Recognition of a DUF6894 family protein by a nanobody

The target, a DUF6894 family protein from Aureimonas altamirensis or possibly one domain of it, has the sequence: MPLYFFHVAGAVTINDDVGTVLADDHAACLTLVQSTAEVVKDAGDKFCPSAEVRASVVDRDGHSLMQLKLTLMPQRSAPSRR

The starting nanobody has the sequence: EVQLVESGGGLVEAGGSLRLSCVASGLTFSSKVMAWFRQVPGQEREFVSHISDNGDSTYYADSVKGRFTISRDNAKNAMYLQMNELKPDDTAVYYCAATYAIFSGQVRAENYPFWGQGTQVTVSS

Predicted complex (target, then binder):
Amino acid sequence: MPLYFFHVAGAVTINDDVGTVLADDHAACLTLVQSTAEVVKDAGDKFCPSAEVRASVVDRDGHSLMQLKLTLMPQRSAPSRR
Amino acid sequence: EVQLVESGGGLVEAGGSLRLSCVASGLTFSSKVMAWFRQVPGQEREFVSHISDNGDSTYYADSVKGRFTISRDNAKNAMYLQMNELKPDDTAVYYCAATYAIFSGQVRAENYPFWGQGTQVTVSS
Repeated sequence: MPLYFFHVAGAVTINDDVGTVLADDHAACLTLVQSTAEVVKDAGDKFCPSAEVRASVVDRDGHSLMQLKLTLMPQRSAPSRR
Repeated sequence: EVQLVESGGGLVEAGGSLRLSCVASGLTFSSKVMAWFRQVPGQEREFVSHISDNGDSTYYADSVKGRFTISRDNAKNAMYLQMNELKPDDTAVYYCAATYAIFSGQVRAENYPFWGQGTQVTVSS
């Protein structure tokens, strides 16, 4: 079973040097989605009012399989100070 | 807001025992890898033990194997460290830490985004 490495950057930073054995690339994709959702859920105040999380999964050979980017940005204008 | 709150530290004679507790709030405890680290002033934080999200996998630093036991109770959002046969070298501030389940096996403090404030353990000779 292949070994995959998961990295998170932005509002939270984790650099995986251990890796996780998963059945295939599809399992790695599902794991990336689920794990990124957990990161955003627990980020709390770090994510508001604006933030970005970039999560990626890399195989043993160093190839990036996919990347998930989540961006929170405010749509209301900041008050003017003129 | 995520909070990890340690308790159970104190002064104990060498050969004695202490049980540390960590109670978590503001995160999904049952989906986290939990760990204990310890720190002596002027030194980097040292890994002590971690436990998987469901509690089935535990790991210990060589310096504490056979003396310390990590456990968790997901119903109480709590993790524990039973410390037996304490030595003066075990004197440190003990920290509760948490990371996400896919980062199981991590022993580097940098890969734990959540930390408690620490509890002092002092072992007298």

The site combines strand residues Phe6 and Val8, a loop including Ile14 to Thr20, and a helical surface running from Thr31 to Asp45. Its nonpolar side chains lie among acidic ones, notably Asp16, Asp17, Glu38 and Asp42. The nanobody meets the helical surface with CDR1, while CDR3 reaches all three elements. Residues are numbered sequentially along each chain, not by an antibody scheme.

All structures and effects described here come from computation, not experiment. Every substitution is in the nanobody, and each candidate is compared with its parent, the best design up to that point.

1. Asn111Asp alters a CDR3 residue that rests against target Ile14 and hydrogen-bonds to the backbone of Asn15. The candidate underperforms in silico. Both contacts disappear, and the new carboxylate lies near target Asp17. The shape is almost unchanged, so the likely causes are charge repulsion and the loss of the amide's hydrogen-bond donor.

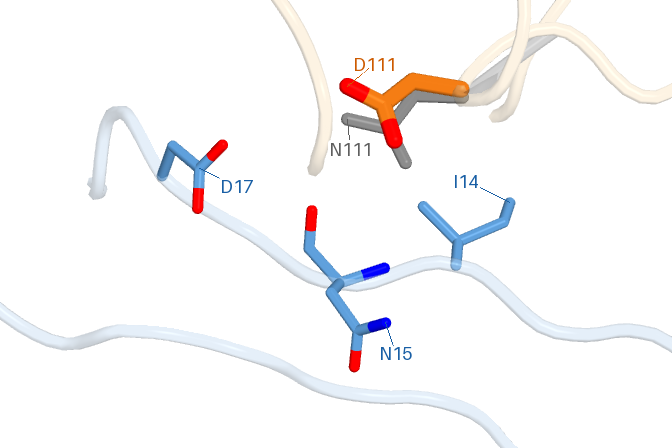
Asn111Asp beside target Ile14, Asn15 and Asp17, with the old side chain gray, the new one orange and target residues blue. Only one of the repeated predictions is pictured each time, with dashes for its possible hydrogen bonds; the discussion ignores those that don't recur across predictions.

2. Gln106Arg replaces a CDR3 glutamine that hydrogen-bonds to target Asp16 and lies against Val18. By the model, this candidate is far less likely to bind. It cannot be placed reliably on the target, so there are no contacts to interpret. A positive charge might seem suited to an acidic loop, but charge alone evidently does not replace glutamine here.

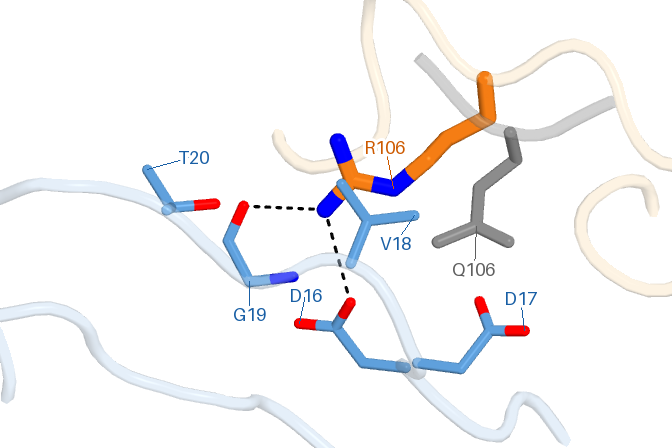
Gln106Arg with the target loop from Asp16 to Thr20.

3. Gln106Tyr puts an aromatic ring in place of the same glutamine, the partner of target Asp16 and Val18. The result is a large drop in silico, again with an uncertain binding geometry. Tyrosine can donate a hydrogen bond, but its bulk and rigidity may fit this loop less well than a slender amide.

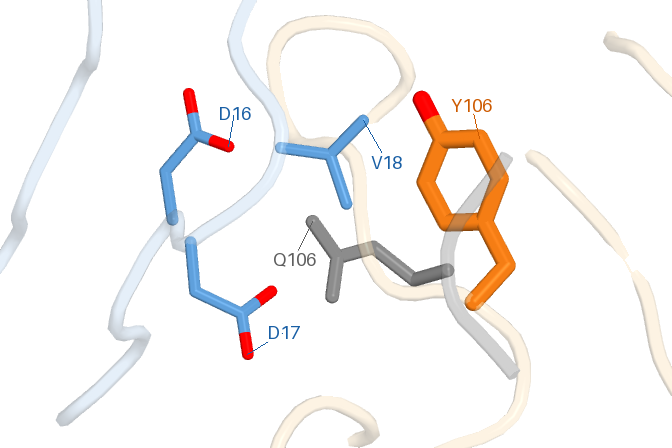
Gln106Tyr near target Asp16, Asp17 and Val18.

4. Thr99Leu and Ile102Val are combined in CDR3. Thr99 only grazes target Ile14, whereas Ile102 fits against Phe6, Thr31 and Ser35. The pair underperforms the parent in silico. Leu99 remains marginal. Val102 keeps Ser35 and forms a backbone hydrogen bond to target Thr20 but loses Phe6 and Thr31, and nanobody Pro113 leaves Ile14. Valine may be too short to span the site, although the two effects cannot be separated.

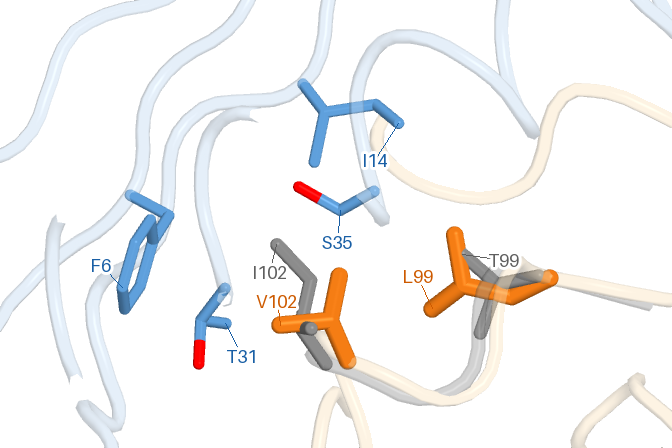
Thr99Leu and Ile102Val with target Phe6, Ile14, Thr31 and Ser35.

5. Lys32Arg accompanies Asn111Lys. In CDR1, Lys32 forms salt bridges with target Glu38 and Asp42 and also lies against the latter; Asn111 touches Ile14 and the Asn15 backbone. The model makes this candidate less likely to bind. Arg32 preserves the salt bridges and Lys111 the backbone bond, but their close fit against Asp42 and Ile14 is lost. Elsewhere, nanobody Tyr100 gains a hydrogen bond to Asp42 and Phe103 leaves Phe6. Looser packing is a plausible cause, attributable to neither substitution alone.

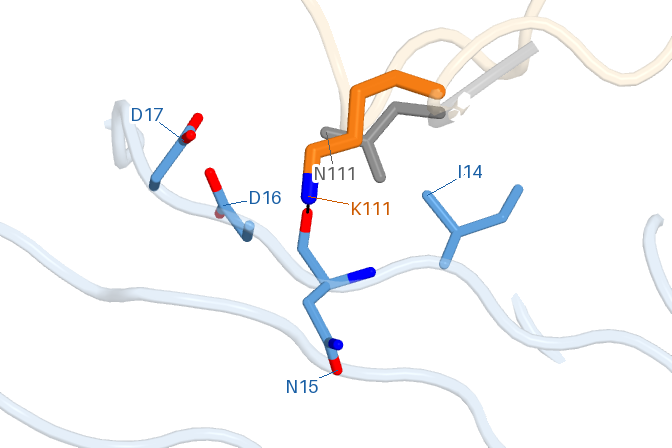
Asn111Lys alongside target Ile14, Asn15, Asp16 and Asp17.

6. Val33Ile, at a CDR1 position with no persistent target contact, is paired with Gln106Tyr, which removes the glutamine serving target Asp16 and Val18. In silico, the candidate falls far below the parent and yields no dependable arrangement of the complex. Gln106Tyr does the same by itself, so little can be concluded about Ile33.

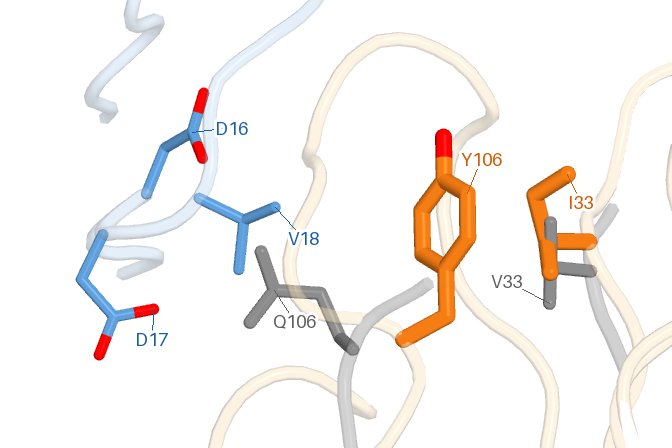
Val33Ile and Gln106Tyr, shown with target Asp16, Asp17 and Val18.

7. Lys32Trp exchanges the lysine that bridges target Glu38 and Asp42 for a large neutral ring. Binding becomes much less likely, by the model, and the nanobody has no well-defined position. Tryptophan cannot form salt bridges, so the probable cost is lost charge complementarity, perhaps compounded by crowding.

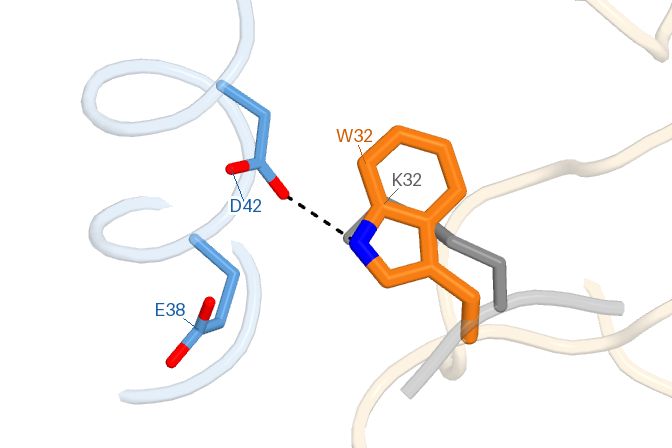
Lys32Trp beside target Glu38 and Asp42.

8. Ile102Tyr enlarges the side chain seated against target Phe6, Thr31 and Ser35. This candidate underperforms by a wide margin in silico. Its placement is too uncertain to assign contacts, but the space between strand and helix may be too confined for a phenol ring. Together with the valine variant, this suggests a narrow size preference.

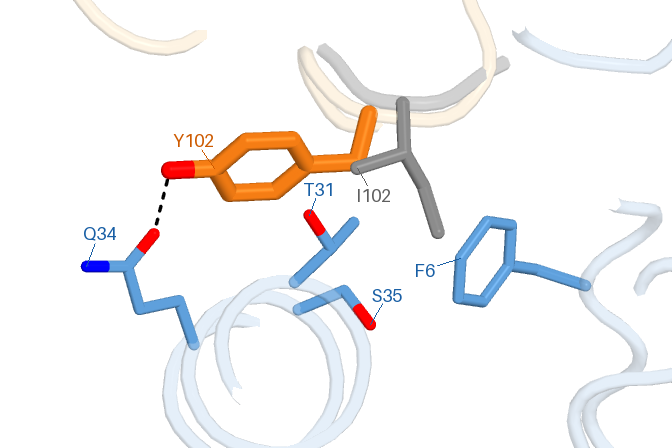
Ile102Tyr among target Phe6, Thr31, Gln34 and Ser35.

9. Ser104Asn and Asn111Gln both fall in CDR3. Ser104 merely brushes target Val18, while Asn111 engages Ile14 and the Asn15 backbone. The candidate greatly outperforms in silico and becomes the parent, with both substitutions carried forward. Asn104 stays peripheral. Gln111 keeps the old contacts and adds a hydrogen bond to target Asp17, and nanobody Gln106 now fits against Asp16 and bonds to the Asp17 backbone. Some contacts lapse: nanobody Lys32 with Glu38, Tyr100 with Asp42, and Phe103 with Phe6. Glutamine's extra methylene plausibly extends a neutral donor toward the acidic loop, though a contribution from Asn104 cannot be excluded.

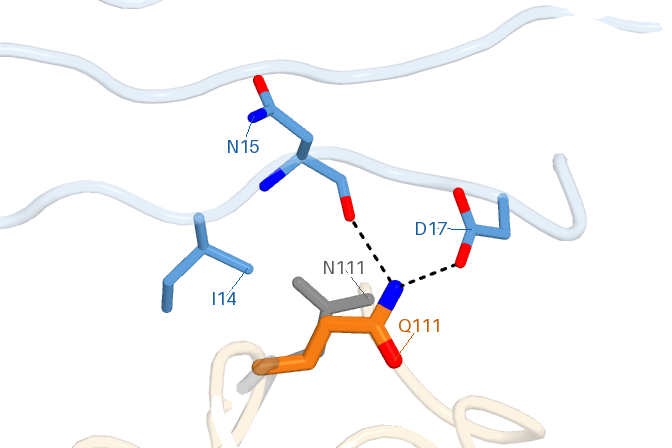
Asn111Gln with target Ile14, Asn15 and Asp17.

10. Ile102Pro is joined by Phe114Tyr, also in CDR3. Ile102 contacts target Phe6, Thr31 and Ser35, and Phe114 only skims Asp42. The model rates the pair far less likely to bind. Pro102 retains the contacts and adds a backbone hydrogen bond to target Thr20, while Tyr114 stays at the margin. Nanobody Lys32 regains Glu38 and Tyr100 engages Asp42, but Lys32 fits less closely against Asp42 and Gln111 leaves Ile14. These mixed changes do not explain so large a decline. Proline may strain the loop, but it is not tested alone.

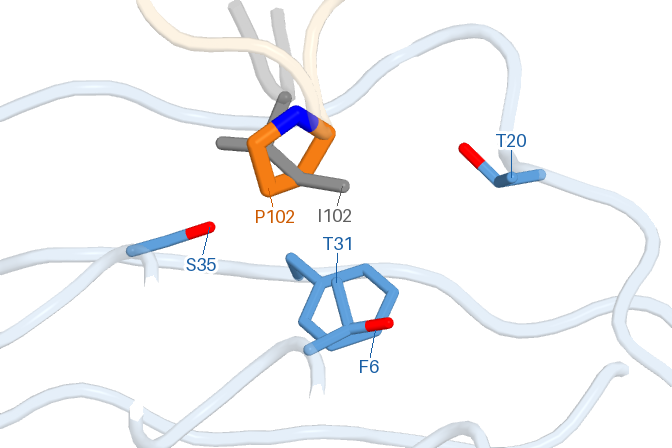
Ile102Pro with target Phe6, Thr20, Thr31 and Ser35.

11. Tyr100Phe removes the hydroxyl from a CDR3 ring that lies against target Ile14, Glu38 and Val39. This candidate outperforms in silico and is the new parent. Phe100 keeps the same partners. In addition, nanobody Leu27 meets Asp42, Lys32 recovers its salt bridge to Glu38, and Ile102 reaches Thr20. The hydroxyl makes no hydrogen bond to the target in the previous parent, so removing it may avoid the cost of burying a polar group and let the neighbors settle.

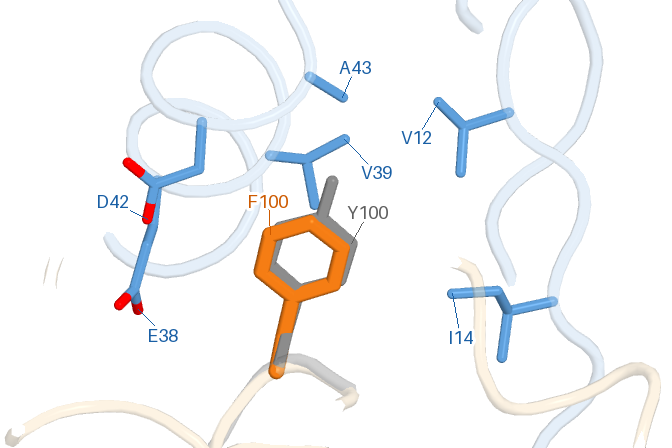
Tyr100Phe amid target Val12, Ile14, Glu38, Val39, Asp42 and Ala43.

12. Leu27Met and Phe103Ser change a CDR1 residue touching target Asp42 and a CDR3 ring covering Val8, Ile14 and Asp16. By the model, the candidate is much less likely to bind, and no trustworthy complex emerges. Serine cannot cover the nonpolar surface that phenylalanine does, which makes it the likelier cause, but the methionine may share responsibility.

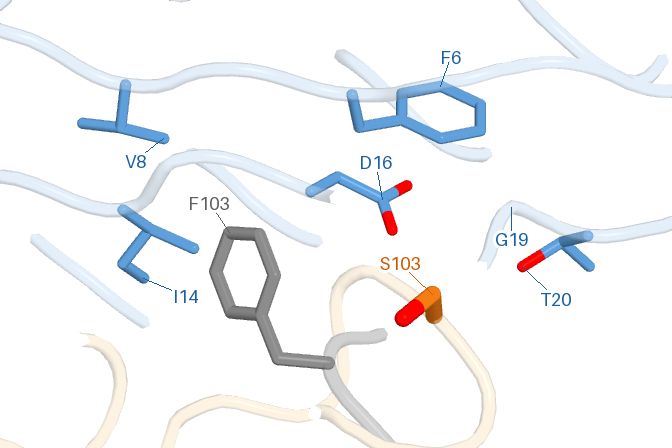
Phe103Ser with target Phe6, Val8, Ile14, Asp16, Gly19 and Thr20.

13. Thr28Asp is combined with Gln106Arg. Thr28, in CDR1, hydrogen-bonds to target Lys41; Gln106 now engages Asp16, Val18 and the Asp17 backbone. The combination underperforms heavily in silico. Asp28 forms a salt bridge with Lys41 and a backbone hydrogen bond to Asp42. Arg106 pairs with Asp16, keeps Val18 and extends to Gly19 and Thr20, but gives up the Asp17 backbone, while nanobody Lys32 loses Glu38. The contacts hardly account for the size of the drop. Arginine's earlier result alone makes it the main suspect, and new salt bridges need not mean better predicted binding.

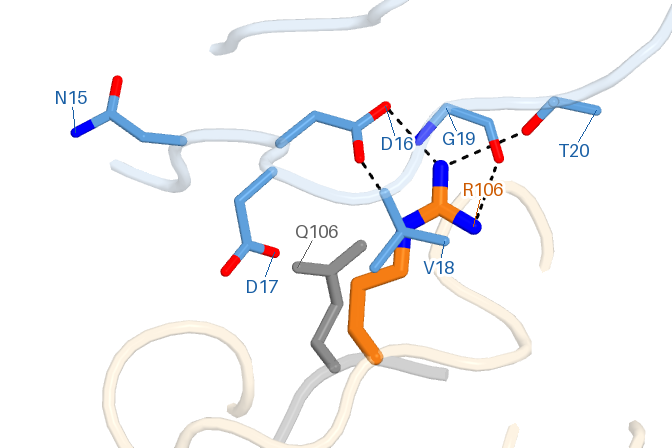
Gln106Arg along the target loop from Asn15 to Thr20.

14. Leu27Ile shifts the branch point of the CDR1 side chain resting against target Asp42. The candidate performs about the same in silico, and the parent keeps leucine. Ile27 makes the same contact, suggesting that either aliphatic shape serves here.

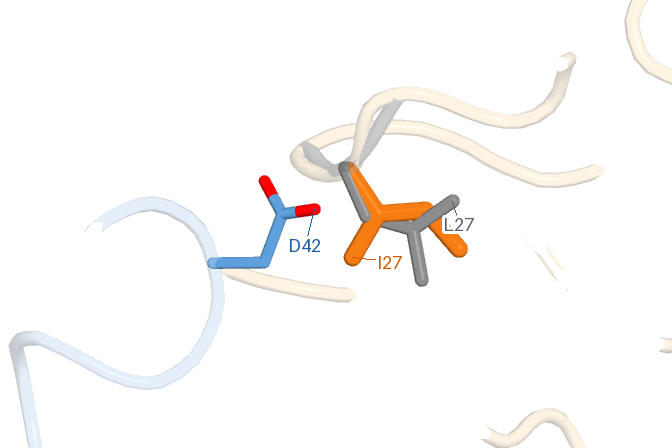
Leu27Ile next to target Asp42.

15. Phe100Asn places a small amide where the ring meets target Ile14, Glu38 and Val39. The model finds binding less likely. Asn100 reaches only Val39, and nanobody Leu27 and Lys32 no longer fit closely against Asp42. The ring probably both fills the space between the target's loop and helix and helps position CDR1.

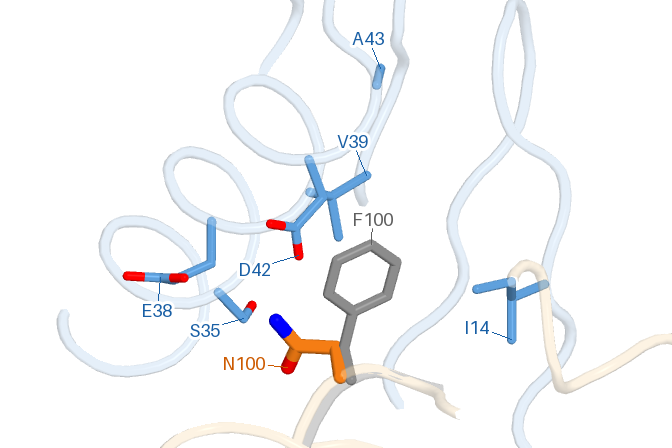
Phe100Asn among target Ile14, Ser35, Glu38, Val39, Asp42 and Ala43.

16. Phe114Val shrinks a residue that, in the current parent, lies against target Asp42 and Ala43. In silico, it underperforms. Val114 makes no lasting target contact. Although nanobody Phe100 gains Asp42, Leu27 loses it, and Ser31 and Lys32 both release Glu38. The larger ring may therefore brace CDR1 as well as touch the helix.

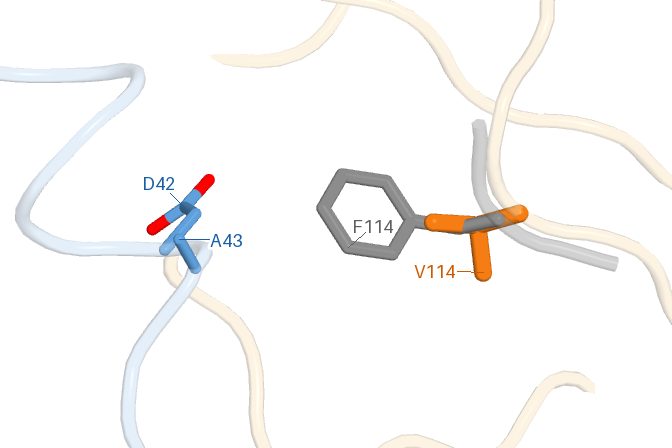
Phe114Val near target Asp42 and Ala43.

The best design overall is candidate 11, carrying Tyr100Phe, Ser104Asn and Asn111Gln. By the model, it is far more likely to bind than the starting nanobody, and its interface is predicted with confidence. Its sequence is: EVQLVESGGGLVEAGGSLRLSCVASGLTFSSKVMAWFRQVPGQEREFVSHISDNGDSTYYADSVKGRFTISRDNAKNAMYLQMNELKPDDTAVYYCAATFAIFNGQVRAEQYPFWGQGTQVTVSS

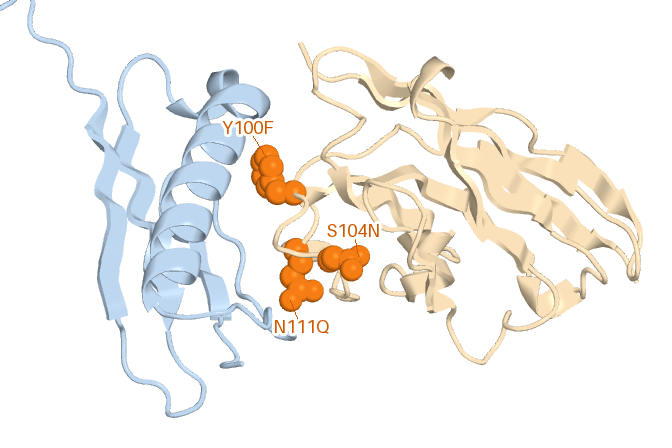
The final complex, with the target pale blue, the nanobody pale orange and side chains that differ from the start as orange spheres.

The predictions favor a nonpolar CDR3 center flanked by well-fitted polar groups. Nanobody position 100 prefers phenylalanine against target Ile14, Glu38 and Val39, and position 102 isoleucine against Phe6, Thr20, Thr31 and Ser35. Phe103 covers target Val8 and Ile14, Pro113 adds to the Ile14 contact, and Phe114 lies over Asp42 and Ala43. Along the acidic loop, the favored design has neutral glutamines at nanobody positions 106 and 111, accompanied by Asn104, with Arg108 supplying a salt bridge to target Asp17. On the helix, it retains Lys32 opposite target Glu38 and Asp42, hydrogen bonds from Thr28 to Lys41 and from Ser31 to Glu38, and an aliphatic residue at position 27.

The predictions disfavor a negative charge at nanobody position 111, arginine or tyrosine at 106, bulky rings at 32 or 102, and small side chains at 100, 114 and probably 103. On this acidic surface, they reward fit more consistently than added positive charge.